Side-chain substitutions in a minibinder against a DUF4864 protein

The starting design was a 65-residue minibinder with an N-terminal loop and two helices, set against a DUF4864 domain-containing protein from Hyphomicrobiales. All structures and binding effects here were computed with a model, not measured.

Target: MFAIIALGRAEEPVDTAQIIIRKQIMAFLNDDAAAAYSFASPEIQGKFRNEDLFFEMVKRTYQPVYRPGNFAFGRNKVVGDQVIQEVLITGPDGKDWTAIYQLVKQPDGTYRINGVRILQSAPGPAI

Starting design: EDDENFRDYYEDVEGTIKLMIKLLKELAEKIKNNPSGKPSKEIKTLIDILKILFEMFIEKIKKLQ

The predicted pose of the binder on its target:
Amino acid sequence: MFAIIALGRAEEPVDTAQIIIRKQIMAFLNDDAAAAYSFASPEIQGKFRNEDLFFEMVKRTYQPVYRPGNFAFGRNKVVGDQVIQEVLITGPDGKDWTAIYQLVKQPDGTYRINGVRILQSAPGPAI
Amino acid sequence: EDDENFRDYYEDVEGTIKLMIKLLKELAEKIKNNPSGKPSKEIKTLIDILKILFEMFIEKIKKLQ
């Protein structure tokens, strides 16, 4: 028997990461550069010093997360203050992609996206 | 093992190089289509992004040493 549901334990970091990833994808779909930028970590914001530069980078180099078709969450792992989350993305051209998100916990307890790597995957069965 | 696999994805030097090559090709095309010699806003943006990606690439190379 669990004593308190507020025990948002290791599962809560993964759930939070997934919510943030969904929100940033929605921001890209709505062309909301400010919202998309707000989910990026301070380290990313330090490198891409304004939201328009960040947004243009994503549009040019991260097309699968800028304009995803369908997506689903795959494997994940919590490592200290980090959540590593796979996102399986269906591209409009029939190709499948795996986006690997790294989120890092902030001093205020929230998470921000510190990196995304895009890999083209084979279509088909679960890995 | 799984932890190392996820971290390797983020530090993958090949991934960074692929992004840089893609943007260099786009930059070359934009320069070719702008023979006046005045850099457009888009050309400047591509250069800024490439500088940042190159800095990230150098950081990854240092970690391999």

The binder's second helix lay along a helical face of the target, with I49 against target L53, E56 and M57, and I52 against target K47 and F48. From the first helix, L19 reached target T61 and Y62. Binder E26 and E42 formed salt bridges with target R60, and binder E59 with target K47. In the loop, D12 rested on target R117, part of a strand.

Trial 1, K22W/I52Q, was predicted to diminish binding. Binder K22 had hydrogen-bonded to the backbone of target R60, and I52 had covered target K47 and F48. The variant could not be placed reliably. Losing that bond or putting an amide against an aromatic ring could each have been responsible. The starting design remained the reference, the best so far and the basis for the next trial.

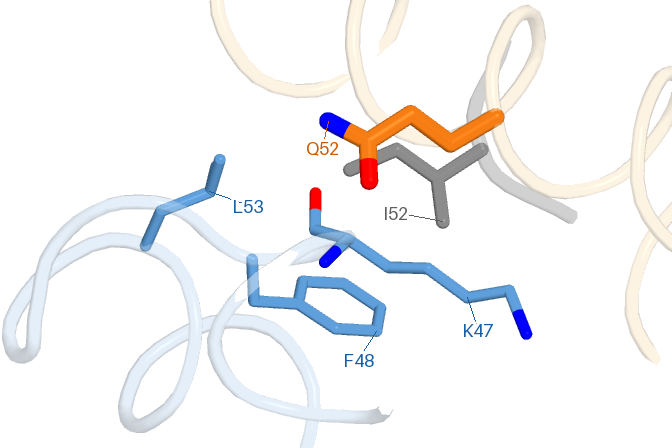
I52Q overlaid on the earlier pose near target K47, F48 and L53, with the old side chain gray, the new one orange and target residues blue. Throughout, dashed lines are the polar contacts of just the one model drawn; the description keeps to bonds found in a majority of the models.

In trial 2, D8N/L19I outperformed the reference in silico and was carried forward. Binder D8 had lacked a steady contact, whereas N8 made a backbone hydrogen bond to target R117. I19 touched target T61 and Y62 just as leucine had. A neutral side chain may have helped the loop settle, but neither substitution was tested alone.

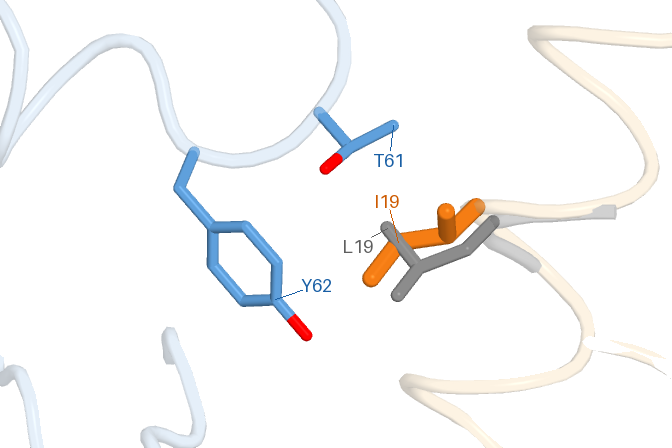
L19I beside target T61 and Y62.

Trial 3, I52L/L53Y, gave much lower predicted affinity. Binder I52 had sat against target K47 and F48, while binder L53 only grazed F48. No dependable pose emerged, so the cause could have been altered branching at 52, a bulky ring with a polar hydroxyl at 53, or both.

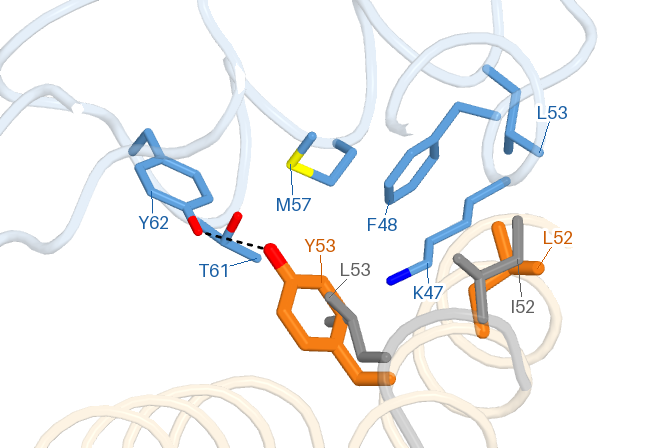
Binder I52L/L53Y with target K47, F48, L53, M57, T61 and Y62.

Trial 4, E42R/I52L, also underperformed badly in silico, with no reliable placement. It replaced the salt bridge from binder E42 to target R60 with a potentially repulsive pair of arginines. Sharing I52L with the previous trial cast suspicion on that leucine, without isolating it.

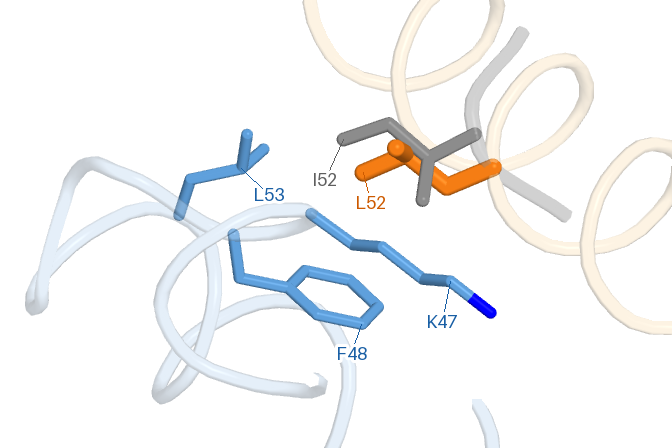
I52L near target K47, F48 and L53.

In trial 5, E4G/E11Y left predicted affinity about the same. Binder E4 had no steady partner and E11 only brushed target L119. Neither replacement in the loop held a contact, and new packing between binder Y9 and target I100 brought no evident benefit. Like every tie, this variant was set aside.

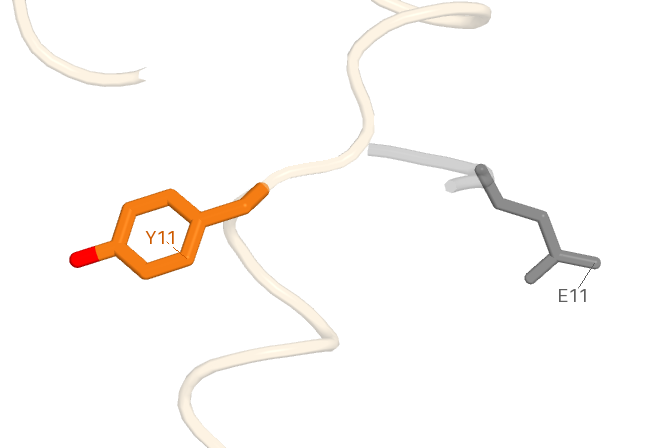
E11Y, with the old binder overlaid on the new pose and no target residue close enough to draw.

Trial 6, D48N, made little difference in silico. Both side chains lay against target L53 from the second helix, suggesting that this contact did not need a negative charge.

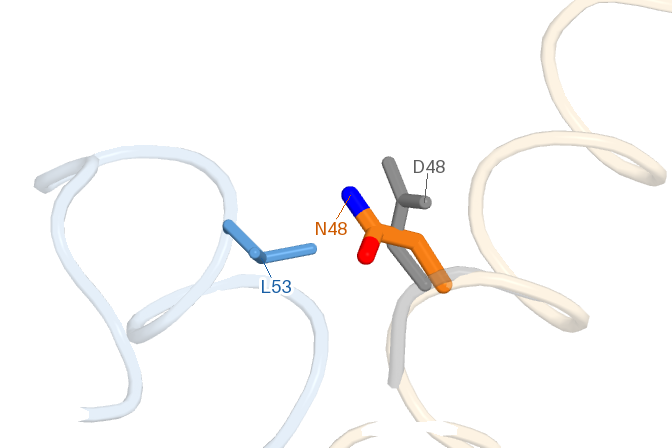
D48N beside target L53.

In trial 7, E4Q had essentially no effect on predicted binding. Neither glutamate nor glutamine engaged the target steadily from this loop position, although binder M56 gained contact with target F48.

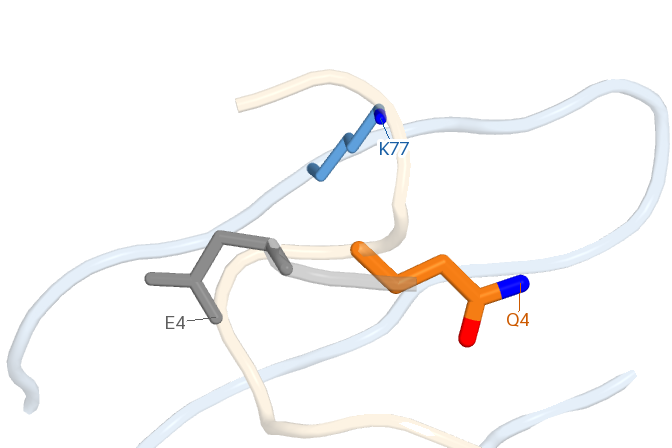
E4Q near target K77, with the old binder overlaid on the new pose.

Trial 8, E1S/I49L, came out level with the reference in silico. The binder's first residue remained free, L49 kept isoleucine's contacts with target L53, E56 and M57, and binder L53 now reached target M57. Position 49 apparently accepted either branching pattern.

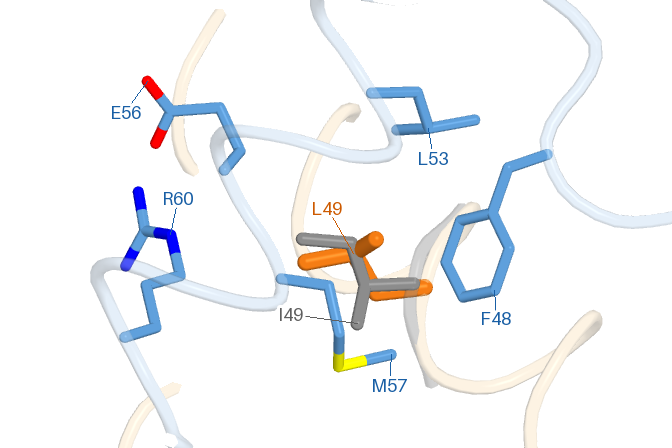
I49L among target F48, L53, E56, M57 and R60.

Trial 9, L46W/I52M, was predicted to diminish binding sharply. Binder L46 had rested on target R60, and I52 on target K47 and F48, but the variant had no convincing pose. Tryptophan may have been too large, or flexible methionine a poor match for the space isoleucine filled.

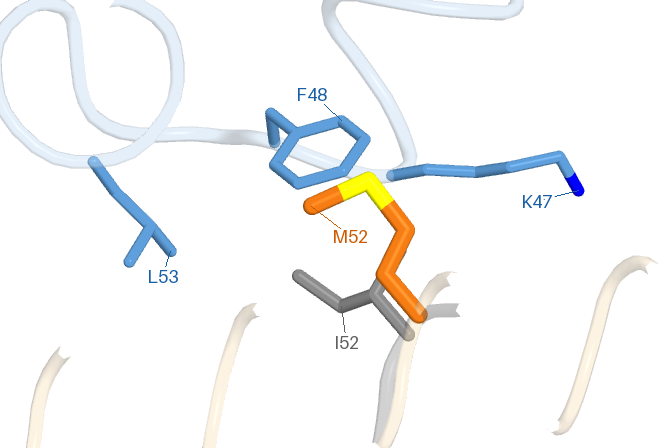
I52M overlaid on the earlier pose near target K47, F48 and L53.

With D48R in trial 10, predicted affinity hardly moved. Arginine leaned on target L53 as aspartate had. Negative, neutral and positive residues thus fared alike at binder position 48, perhaps because their polar ends could remain in water.

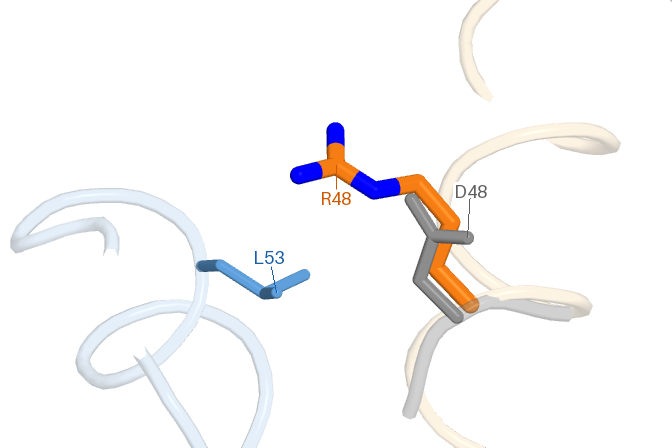
D48R beside target L53.

In trial 11, M56Y underperformed in silico. Binder M56 had lain against target K47, and the tyrosine variant could not be positioned with confidence. A flexible, unbranched side chain probably fitted along the lysine better than a rigid ring.

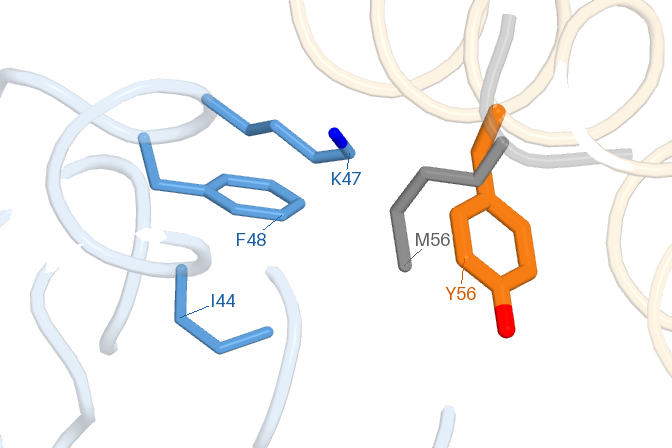
M56Y near target I44, K47 and F48.

Trial 12, Y10E/L46I, was predicted to boost binding and became the reference. I46 kept leucine's packing against target R60, neither residue at binder position 10 had a steady partner, and binder N8 lost its backbone bond to target R117. These contacts did not explain the gain.

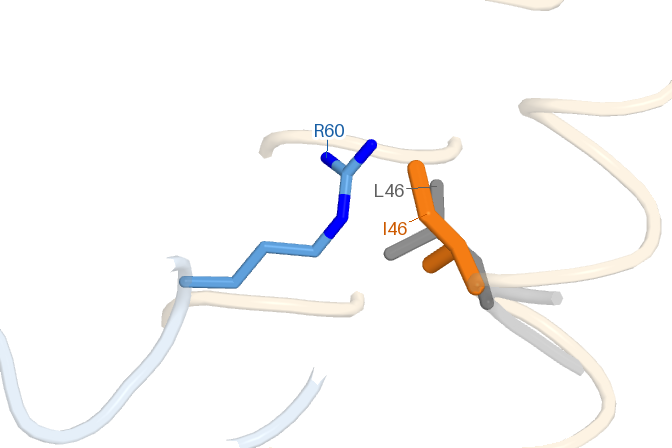
L46I beside target R60.

In trial 13, binder L53F gave higher predicted affinity and was kept. Where leucine had only grazed target F48, phenylalanine packed against both F48 and M57, probably filling that hydrophobic patch more completely. Elsewhere, binder E10 gained hydrogen bonds to target Q82 and Q102, and binder L23 lost contact with target R60. A ring could therefore fit here, which pointed toward the hydroxyl or I52L as the trouble in trial 3.

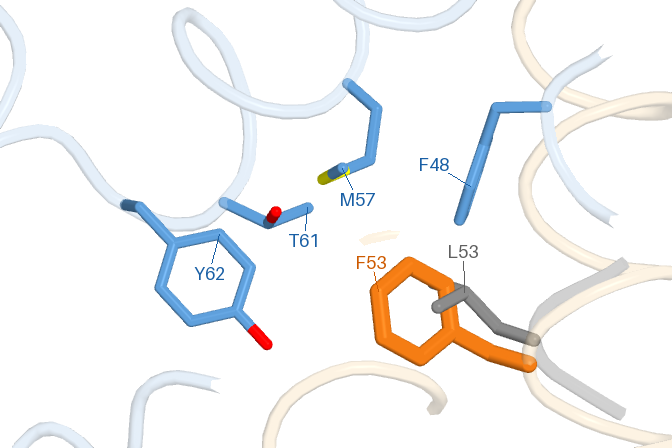
Binder L53F among target F48, M57, T61 and Y62.

Trial 14, E42D, left predicted binding much as it was. The shorter acid still formed a salt bridge with target R60. Binder E10 lost its bonds to target Q82 and Q102, hinting that they contributed little.

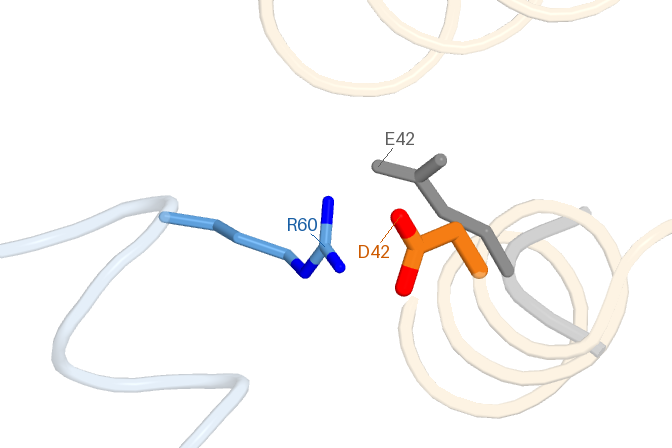
E42D beside target R60.

In trial 15, F6H/E42Q roughly matched the reference in silico. Binder F6 had touched target R75, N76, K77, I84 and E86, whereas H6 held no steady contact. Q42 gave up the salt bridge and scarcely reached target R60, against which binder E26 now packed. The binder also lost the E10 hydrogen bonds and D12's packing on target R117. The contacts did not explain why so many losses cost so little.

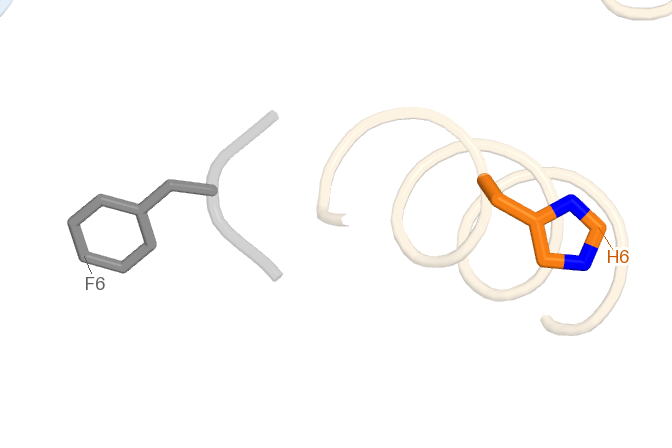
F6H, with the old binder overlaid on the new pose and no target residue near enough to show.

Trial 16, T45F, lowered predicted affinity greatly. Binder T45 had sat against target E56 from the second helix, and no reliable pose was found with phenylalanine. The helices probably approached too closely there to admit a large ring.

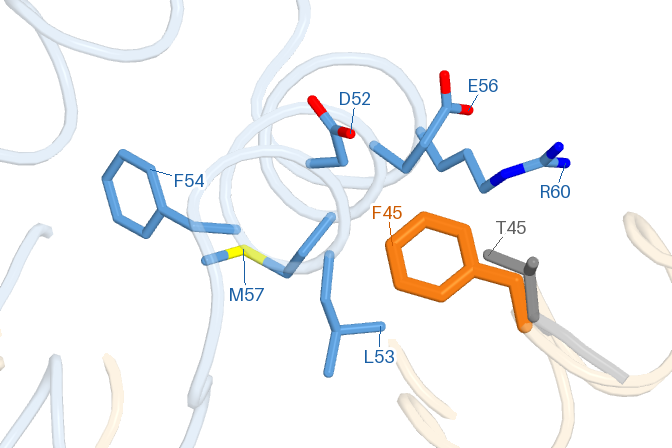
T45F overlaid on the earlier pose near target D52, L53, F54, E56, M57 and R60.

In trial 17, Y9P outperformed the reference in silico and replaced it. Tyrosine had touched target I84, I100 and R117, while proline lay against I100, Q102, G115, V116 and R117. Binder E4 gained a backbone hydrogen bond to target R117, and binder N8 bonded to target Q82 and touched I84, although binder E10 lost its bond to Q82. Proline restricts the backbone, so it may have favored a loop shape that suited the target's strands.

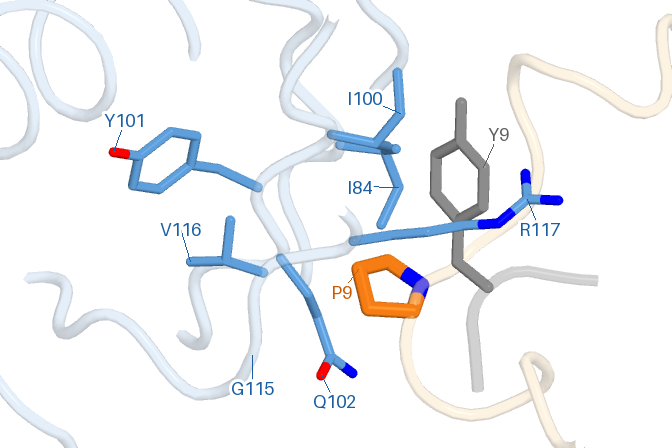
Y9P among target I84, I100, Y101, Q102, G115, V116 and R117.

Trial 18, N8H, was predicted to diminish binding. Histidine kept asparagine's hydrogen bond to target Q82 and its packing on target I84 and Q102. It also bonded to Q102, while binder E10 lost its own bond there. The larger ring may have disturbed the loop, though this exchange alone did not clearly account for the decline.

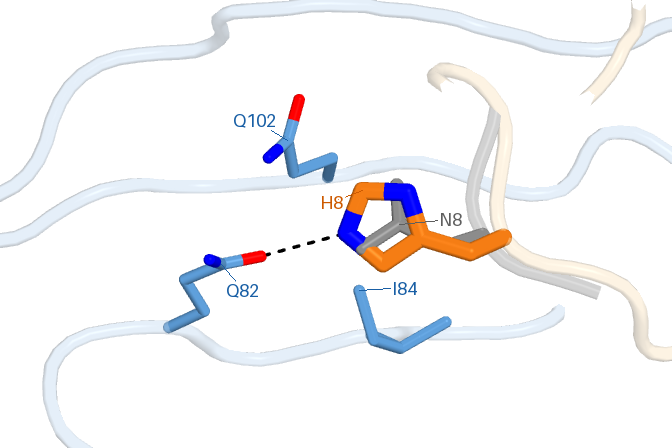
N8H beside target Q82, I84 and Q102.

The best design overall came from trial 17 and carried D8N/Y9P/Y10E/L19I/L46I/L53F. Its predicted affinity was far higher than the starting design's, and its interface was modelled with confidence.

Final design: EDDENFRNPEEDVEGTIKIMIKLLKELAEKIKNNPSGKPSKEIKTIIDILKIFFEMFIEKIKKLQ

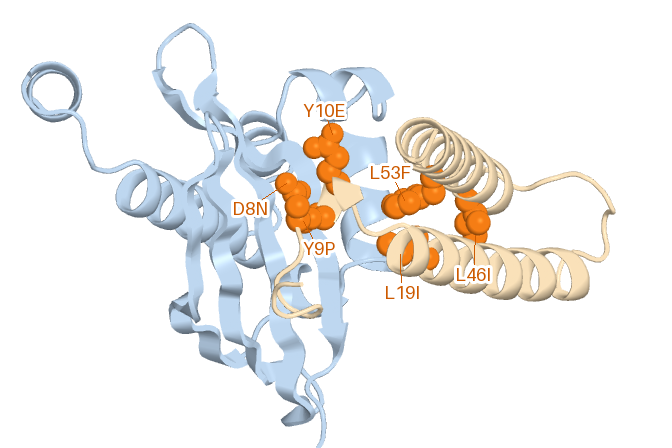
The whole final complex, with the target pale blue, the binder pale orange and side chains that differ from the start as orange spheres.

On the target's helical face, the predictions favored closely fitted hydrophobic side chains: binder F53 against target F48, M57 and Y62, binder I52 and M56 against target K47 and F48, and isoleucine or leucine at 49 against target E56 and M57. Binder I19 on target T61 and Y62, and I46 on target R60, fitted this pattern, though each arrived with another substitution. Binder acids at 26, 42 and 59 paired with target R60 or K47, but position 42 also tolerated glutamine alongside F6H, and charge mattered little at 48.

On the target's strands, the predictions favored proline at binder position 9, near target I100 and R117, and asparagine over histidine at 8, beside target Q82. They argued against aromatic bulk at binder positions 45 and 56. Every replacement of I52 also underperformed in silico, always with a second substitution, so the cautious choice was to keep that isoleucine and avoid the accompanying K22W, E42R, L46W and L53Y as well.